Tuning an antibody against an archaeal cupin

A proline, its ring-shaped side chain lying midway along a short stretch of strand, is the landmark of this site. It belongs to a cupin domain protein from Archaea, and the binder is an antibody Fv.

Target: MEEILDALQAASSVTKPIMENDRVRVFDAWFKPGVKAAMHSHPDHVIYVLNGGKLKLTTSKGKTQEVDLKAWQAIWMDATSHSAENLGKTDVHLLVVELKA

Starting design: VH: DVQLQESGPSLVKPSQTLSLTCSVTGDSSRRSKDSWIRKFPGNRLEYMGFVSYDGSTSYNPSLKSRISITRDTSKNQYYLDLNSVTTEDTATYYCANIDRDYWGQGTLVTVSA VL: DIVLTQSPATLSVTPGNSVSLSCRASQSIDFLVHWYQQKSHESPRLLIKYESLLRSGIPSRFSGSGSGTDFTLSINSVETEDFGMYFCQQSYTVNPTFGGGTKLEIK

In silico complex, binder last:
């Protein structure tokens, strides 16, 4: 089975790198209404919501979760692989800080 | 300080298996994409493949029938086996993790009768 | 299959002058291109990640830019320590590939 690509590899159409060092990788993610990000992996990470909305997250096993994101909130996320879709009518704009081991 | 060190033979005969070890110090064994990369005479670089801590692997399609990359967590080592070598496999072999920019010093392996 | 074509193969420069090294991808790879330096008898060293992000500790005279298929590494005011090989590498696919390299040498 082929390795699942990371977020910048698999979702390069909606992500933009900001900085990286030996400890973290930081990028933004920007989902216009209806936009999808293909299945990708994350290590443990923090997301900071710059503009909120509703995302549907689907795990590699097919389980779905809808999350309502509110601007200016910081959220811890455990390592996971998922795809994402903007179900709302607003742009969803996130800052993502991925932790390296 | 993280260090990667290649070890193994410097001379291998055609048709044999080239076996190399990468020893990692200064970092945990819970790593992804522990890689082998080789540099041919003439400075061409080739990514050969990787193994991750969970045992997952990915191999360069051009080598897929001949390559195996494995790991031993207890020794914090990972290994290259390249079967059925020819003189065209003569290269400097690096162990590396390019996402974290860690490279070994490289070891020249010559394939000659 | 993603081929990275680097040009020129050799670039001769007098220290103090500026140069640009080219890497062209056979298809769009977005920003997923990285630049390495390799000096004689040394291992490769990452200079720039994701087209334009300068790695910590790399001098600011190095910079990168691109357009999804055409990428440039620029060295402003080349210093004697900069001579060596330069490679681009793509990470758009799970198994990366490297360009053929550009040798930067003293004129």
């Amino acid at each position: 089975m082929e390795e699942i690509l990371d977020a910048l590899q698999a979702a390069s159409s909606v992500t933009k790198p900001i900085m990286e060092n030996d400890r973290v990788r930081v990028f933004d993610a920007w989902f216009k209404p209806g936009v999808k990000a293909a299945m990708h992996s994350h290590p443990d990470h923090v997301i900071y919501v710059l503009n909120g909305g509703k995302l549907k997250l689907t795990t590699s096993k097919g389980k779905t979760q809808e999350v309502d994101l509110k601007a200016w909130q910081a959220i811890w996320m455990d390592a996971t692989s998922h795809s994402a879709e903007n179900l709302g009518k607003t742009d969803v704009h996130l800052l993502v800080v991925e932790l390296k081991a | 300080d993280v260090q990667l060190q290649e070890s193994g033979p410097s001379l291998v005969k055609p048709s044999q298996t080239l076996s190399l070890t990468c020893s990692v110090t200064g970092d945990s064994s819970r790593r992804s994409k522990d890689s082998w990369i080789r540099k041919f005479p003439g400075n061409r670089l080739e990514y050969m493949g990787f193994v991750s801590y969970d045992g997952s692997t990915s191999y360069n399609p051009s080598l897929k029938s001949r390559i195996s990359i494995t790991r031993d967590t207890s020794k914090n080592q990972y290994y290259l086996d390249l079967n059925s070598v020819t003189t065209e496999d003569t290269a400097t072999y690096y162990c590396a993790n390019i996402d974290r920019d860690y490279w070994g010093q490289g070891t020249l392996v010559t394939v000659s009768a | 299959d993603i081929v990275l074509t680097q040009s020129p193969a050799t670039l001769s420069v007098t220290p103090g002058n500026s140069v640009s090294l080219s890497c062209r991808a056979s298809q769009s790879i977005d920003f997923l291109v990285h630049w390495y330096q390799q000096k004689s008898h040394e291992s490769p060293r990452l200079l720039i990640k994701y087209e334009s992000l300068l790695r910590s500790g790399i001098p600011s005279r190095f910079s990168g830019s691109g357009s999804g298929t055409d990428f440039t590494l620029s060295i402003n005011s080349v210093e004697t320590e900069d001579f060596g090989m330069y490679f681009c590498q793509q990470s758009y696919t799970v198994n990366p590939t490297f360009g053929g390299g550009t040798k930067l040498e003293i004129k």

Every structure and binding call here comes from prediction rather than measurement. Numbering runs sequentially along each chain. Binder residues carry VH or VL, and bare residue names belong to the target.

That proline is P17. At the start, VL covers its strand and the helical L8 and Q9, while VH reaches E3 near the N-terminus. Each candidate adds swaps to the running best and is compared with it.

1. Should VH D99I + VL K49A + VL Y50F go into the affinity-maturation round? Prediction: no; it seems to undermine binding severely. The framework residue VL K49 forms a salt bridge with E20, and VL Y50 in CDR-L2 lies against L8 and P17 while hydrogen-bonding to R25. VH D99 in CDR-H3 only grazes the target. The candidate yields no reliable complex, perhaps because alanine and phenylalanine cannot make those polar links.

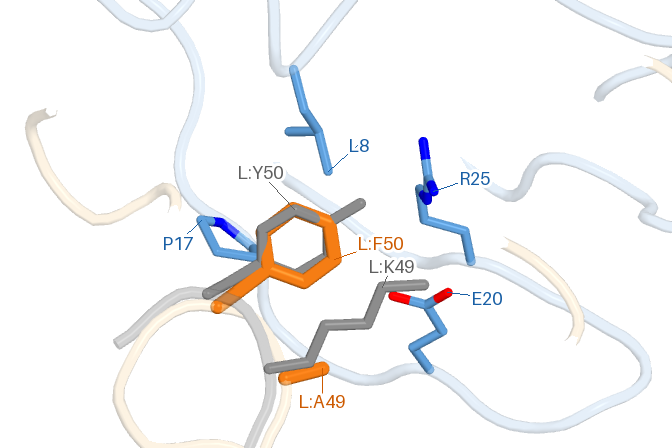
VL Y50F and VL K49A near L8, P17, E20 and R25, with old side chains gray, new ones orange and target residues blue. Dashes in these pictures mark polar contacts in a single prediction; only those that persist from model to model count as bonds in the text.

2. If VH R30I + VL L53R + VL Y92W were adopted, would it be worth keeping? Prediction: no, binding declines sharply. VL L53 in CDR-L2 rests on P17, I18 and M19, whereas the other two positions have little or no contact. The model cannot place this candidate with confidence. A charged arginine on that hydrophobic stretch is the likeliest culprit, though it is not tested alone.

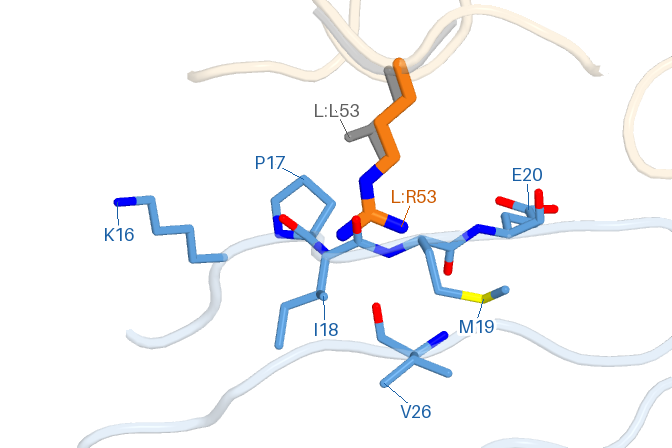
VL L53R beside P17, I18 and M19, with the variant laid onto the earlier design's pose.

3. Is VL Y92F + VL T93K + VL V94S an upgrade? Prediction: no, more of a sidegrade. In CDR-L3, VL positions 92 and 93 skim the target before and after. Serine loosens the hold that VL V94 has on L5, while VH K33 gains a salt bridge with E3. These changes may cancel, or each may matter little.

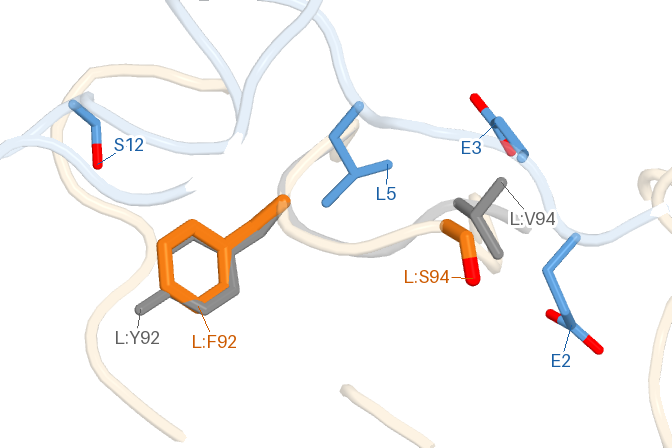
VL V94S and VL Y92F with E2, E3, L5 and S12.

4. Should VH F50N + VL D30G + VL F31V go into the maturation round? Prediction: optional; binding seems unaffected. In CDR-L1, VL F31 spans L8, S12, T15 and P17, but valine reaches only P17, and glycine drops the VL D30 hydrogen bond to S12. VH position 50 lets go of E3, and VL R55 of D22. New salt bridges, from VH K33 to E3 and VH D99 to K100, may compensate.

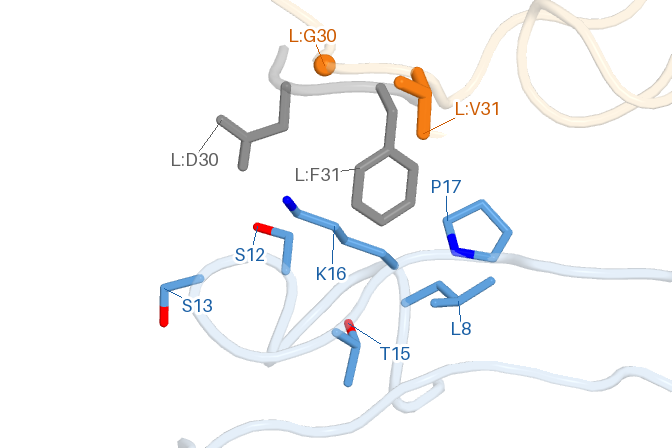
VL F31V and VL D30G near L8, S12, T15 and P17.

5. Would VL F31I + VL L53G + VL V94I be worth keeping? Prediction: no, binding declines. VL I31 retains only P17, glycine abandons the P17 to M19 stretch, and VL D30 and VL L32 slip off S12 and Q9, respectively. VL I94 adds a contact with E3 and VH picks up polar links, but these apparently cannot replace the lost packing.

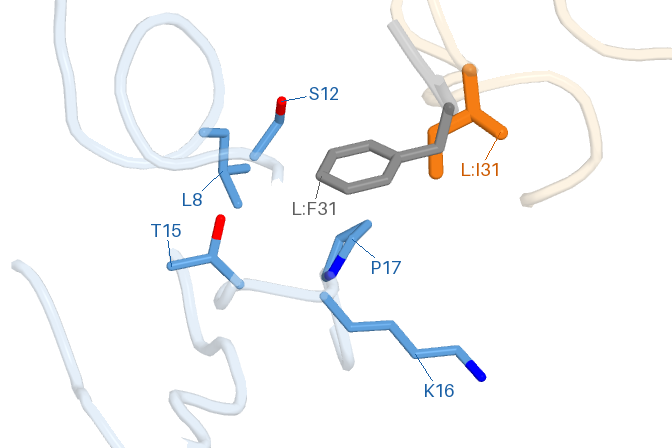
VL F31I against L8, S12, T15, K16 and P17.

6. Is VL F31H + VL S52T an upgrade? Prediction: no, a downgrade. Histidine keeps S12 and P17 but gives up L8 and T15, while VL position 52 makes no lasting contact either way. The smaller, more polar ring probably covers this patch less well, and here no new contacts appear to offset it, as they may have with valine.

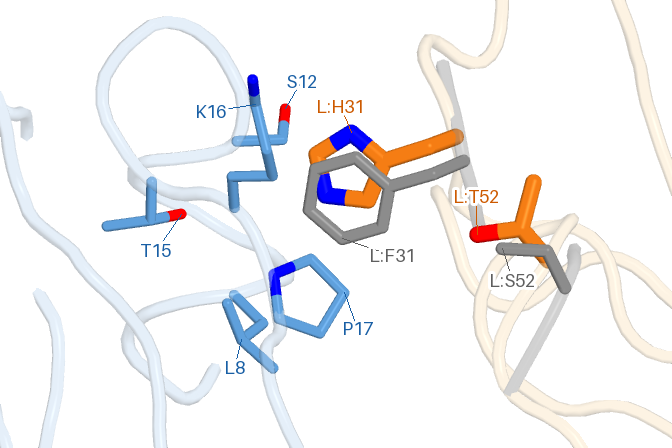
VL F31H and VL S52T, with L8, S12, T15 and P17 drawn.

7. Should VL F31Y + VL Y92H go into the maturation round? Prediction: optional; binding seems about the same. Tyrosine preserves the phenylalanine's footprint, adds K16 and hydrogen-bonds to T15, including its backbone. VL L32 also reaches S12, and VL H92 stays peripheral. The contacts look richer, so they do not explain the flat result.

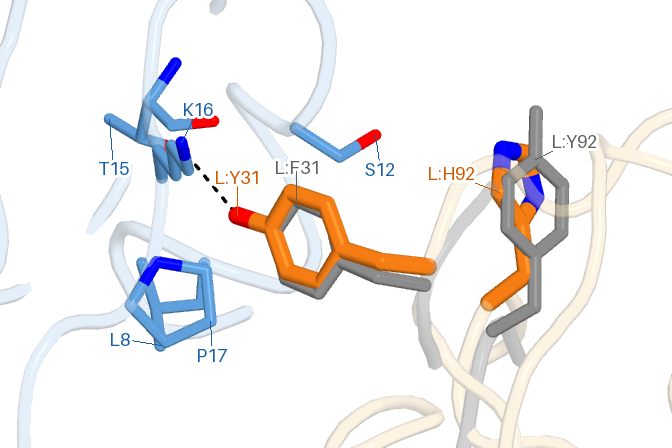
VL F31Y and VL Y92H near L8, S12, T15, K16 and P17.

8. If VH S52N + VH S56I + VL F31Y were adopted, would it be worth keeping? Prediction: yes, binding improves. VL Y31 again covers the patch and hydrogen-bonds to T15. In CDR-H2, VH I56 trades serine's hydrogen bond with E3 for packing against M1, and VH N52 makes no stable contact. VH K33 pairs with E3. Since the tyrosine brought no gain in candidate 7, the VH swaps may contribute. All three enter the running best.

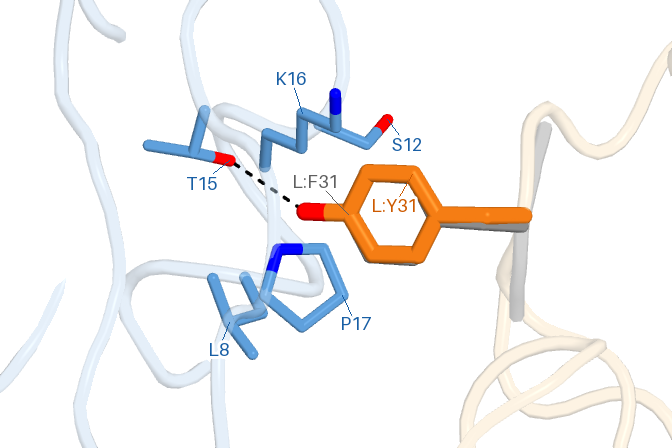
VL F31Y with L8, S12, T15, K16 and P17.

9. Is VL L32F + VL L53R + VL V94W an upgrade? Prediction: no, a steep downgrade. VL L32 in CDR-L1 nestles against L8, Q9 and S12, and VL V94 against L5. With both enlarged and arginine again replacing VL L53, no dependable pose emerges. Crowding, the charge or both could be responsible.

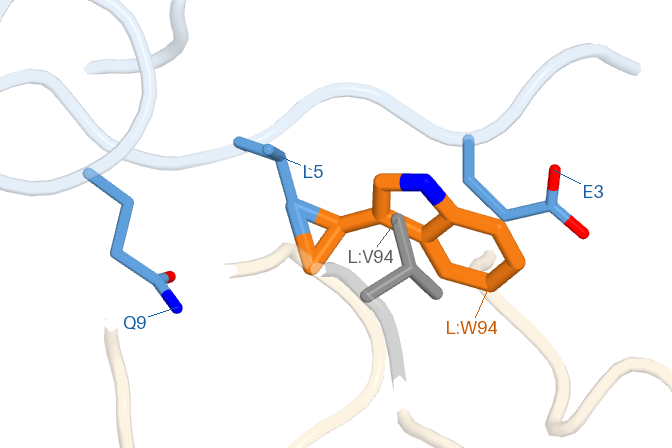
VL V94W beside E3, L5 and Q9.

10. Should VL L32Y + VL Y50I go into the maturation round? Prediction: no; it seems to undermine binding badly. Both original side chains touch L8, and the model finds no convincing way to dock their replacements. Tyrosine may be too bulky beside the helix, while isoleucine lacks both the ring that meets P17 and the hydroxyl available to R25.

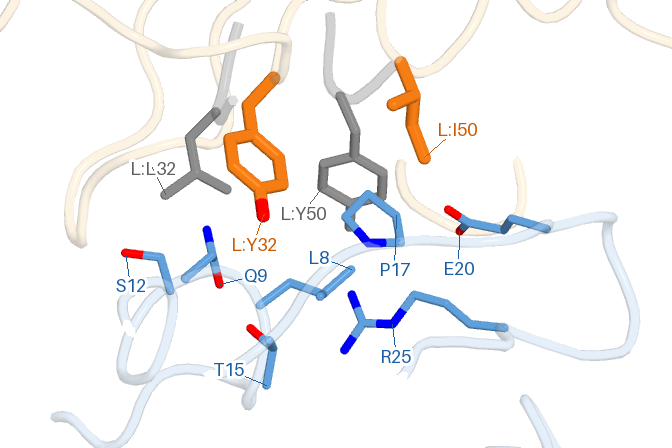
VL L32Y and VL Y50I among L8, Q9, S12, P17 and R25.

11. Would VH D54N + VL Y31L + VL Y50K be worth keeping? Prediction: no, binding falls steeply. VH D54 has no regular partner, but the two VL tyrosines share L8 and P17 and hydrogen-bond to T15 and R25, respectively. The candidate has no trustworthy pose. Losing both rings plausibly strips away central packing, and lysine would bring a positive charge near R25.

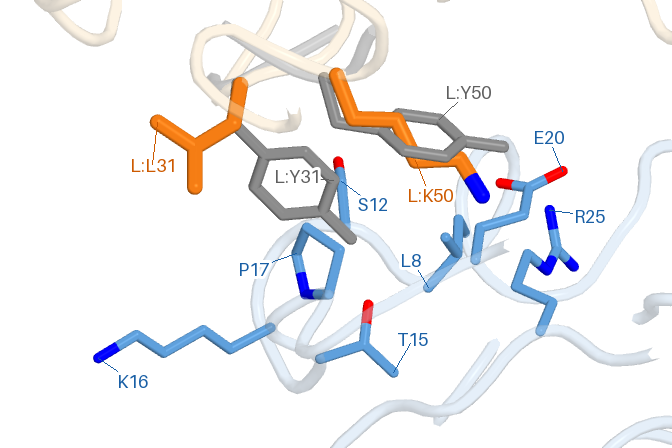
VL Y50K and VL Y31L near L8, T15, P17 and R25, with the variant laid onto the earlier design's pose.

12. Is VH S29K + VL V94R an upgrade? Prediction: yes, an upgrade. Arginine keeps valine's contact with L5 and extends to the acidic N-terminus, forming a salt bridge with E2 and a hydrogen bond to the E3 backbone. VH position 29 in CDR-H1 has no consistent contact before or after, so the arginine is the likelier contributor. Both swaps are carried forward.

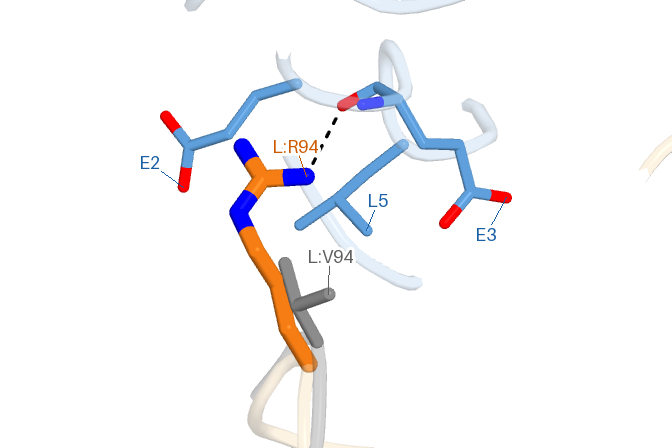
VL V94R with E2, E3 and L5.

13. Should VH S28V + VH S32E + VH F50K go into the maturation round? Prediction: yes; it seems to boost binding. In CDR-H2, VH F50 merely leans on E3, whereas lysine forms a salt bridge with it, and VH N52 now hydrogen-bonds to it too. The two CDR-H1 swaps stay clear of the target, and VH R100 loses a bond to the K100 backbone. Charge pairing probably drives the gain. All three swaps join the running best.

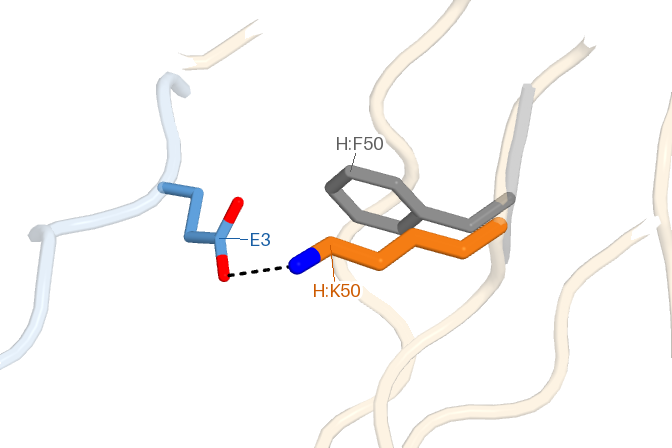
VH F50K next to E3.

14. If VL L32W + VL T93Y were adopted, would it be worth keeping? Prediction: no, binding declines sharply. Tryptophan still touches L8 and Q9 but not S12, and VL Y93 only brushes Q9, as threonine did. VL D30 loses S12 and VL Y31 loses L8, while new contacts form with E20, D22 and K100. The large ring seems to push CDR-L1 out of place.

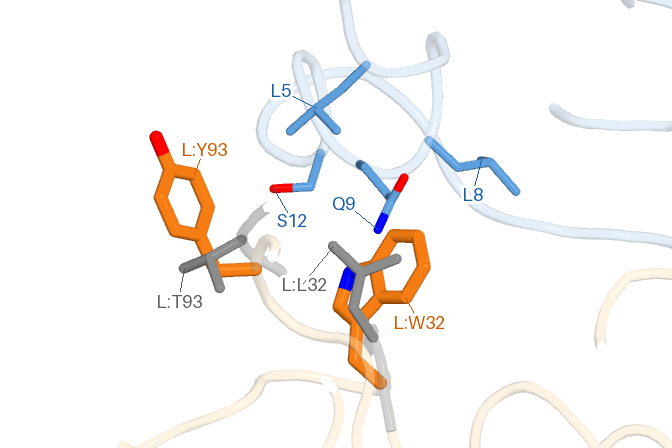
VL L32W and VL T93Y near L5, L8, Q9 and S12.

15. Is VH R100L + VL E51A + VL P96L an upgrade? Prediction: no, more of a sidegrade. VH R100 in CDR-H3 lightly touches D22, K100 and A101, and leucine stays away from them. Neither VL position engages the target before or after. VH K33 loses its salt bridge with E3 at no evident cost, perhaps because VH K50 still supplies one.

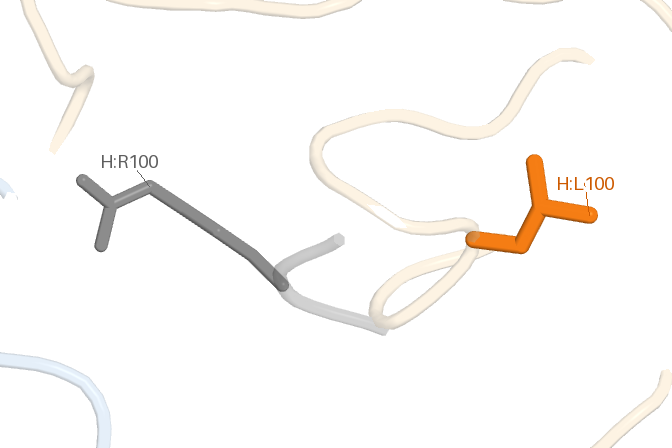
VH R100L, with the old binder laid onto the new pose and no target residue close enough to draw.

The overall best is candidate 13, which has a confidently modelled interface and is predicted to bind far better than the start. It carries VH S28V + S29K + S32E + F50K + S52N + S56I and VL F31Y + V94R.

Final design: VH: DVQLQESGPSLVKPSQTLSLTCSVTGDVKRREKDSWIRKFPGNRLEYMGKVNYDGITSYNPSLKSRISITRDTSKNQYYLDLNSVTTEDTATYYCANIDRDYWGQGTLVTVSA VL: DIVLTQSPATLSVTPGNSVSLSCRASQSIDYLVHWYQQKSHESPRLLIKYESLLRSGIPSRFSGSGSGTDFTLSINSVETEDFGMYFCQQSYTRNPTFGGGTKLEIK

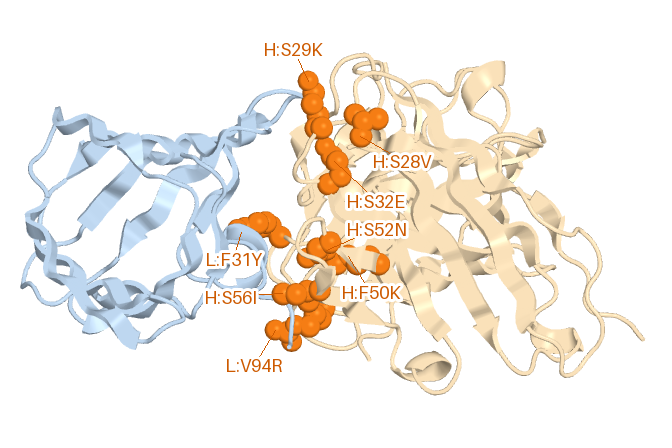
The whole final complex, with the target pale blue, the binder pale orange and side chains that differ from the start as orange spheres.

What does this target want? Swaps came in groups, so individual roles are inferred, but the predictions favor a hydrophobic center with charge-matched edges. Around L8 and P17, they favor tyrosines at VL 31 and VL 50, hydrogen-bonding to T15 and R25, flanked by leucines at VL 32 against the helix and VL 53 along the strand. At the edges, they favor VL K49 opposite E20, arginine at VL 94 for E2, and lysine at VH 50 for E3, supported by VH N52 and VH I56.

They also favor avoiding aromatic bulk at VL 32, arginine or glycine at VL 53, and any replacement tried for VL Y50, since every candidate with one of these fares worse. Smaller side chains at VL 31 at best break even.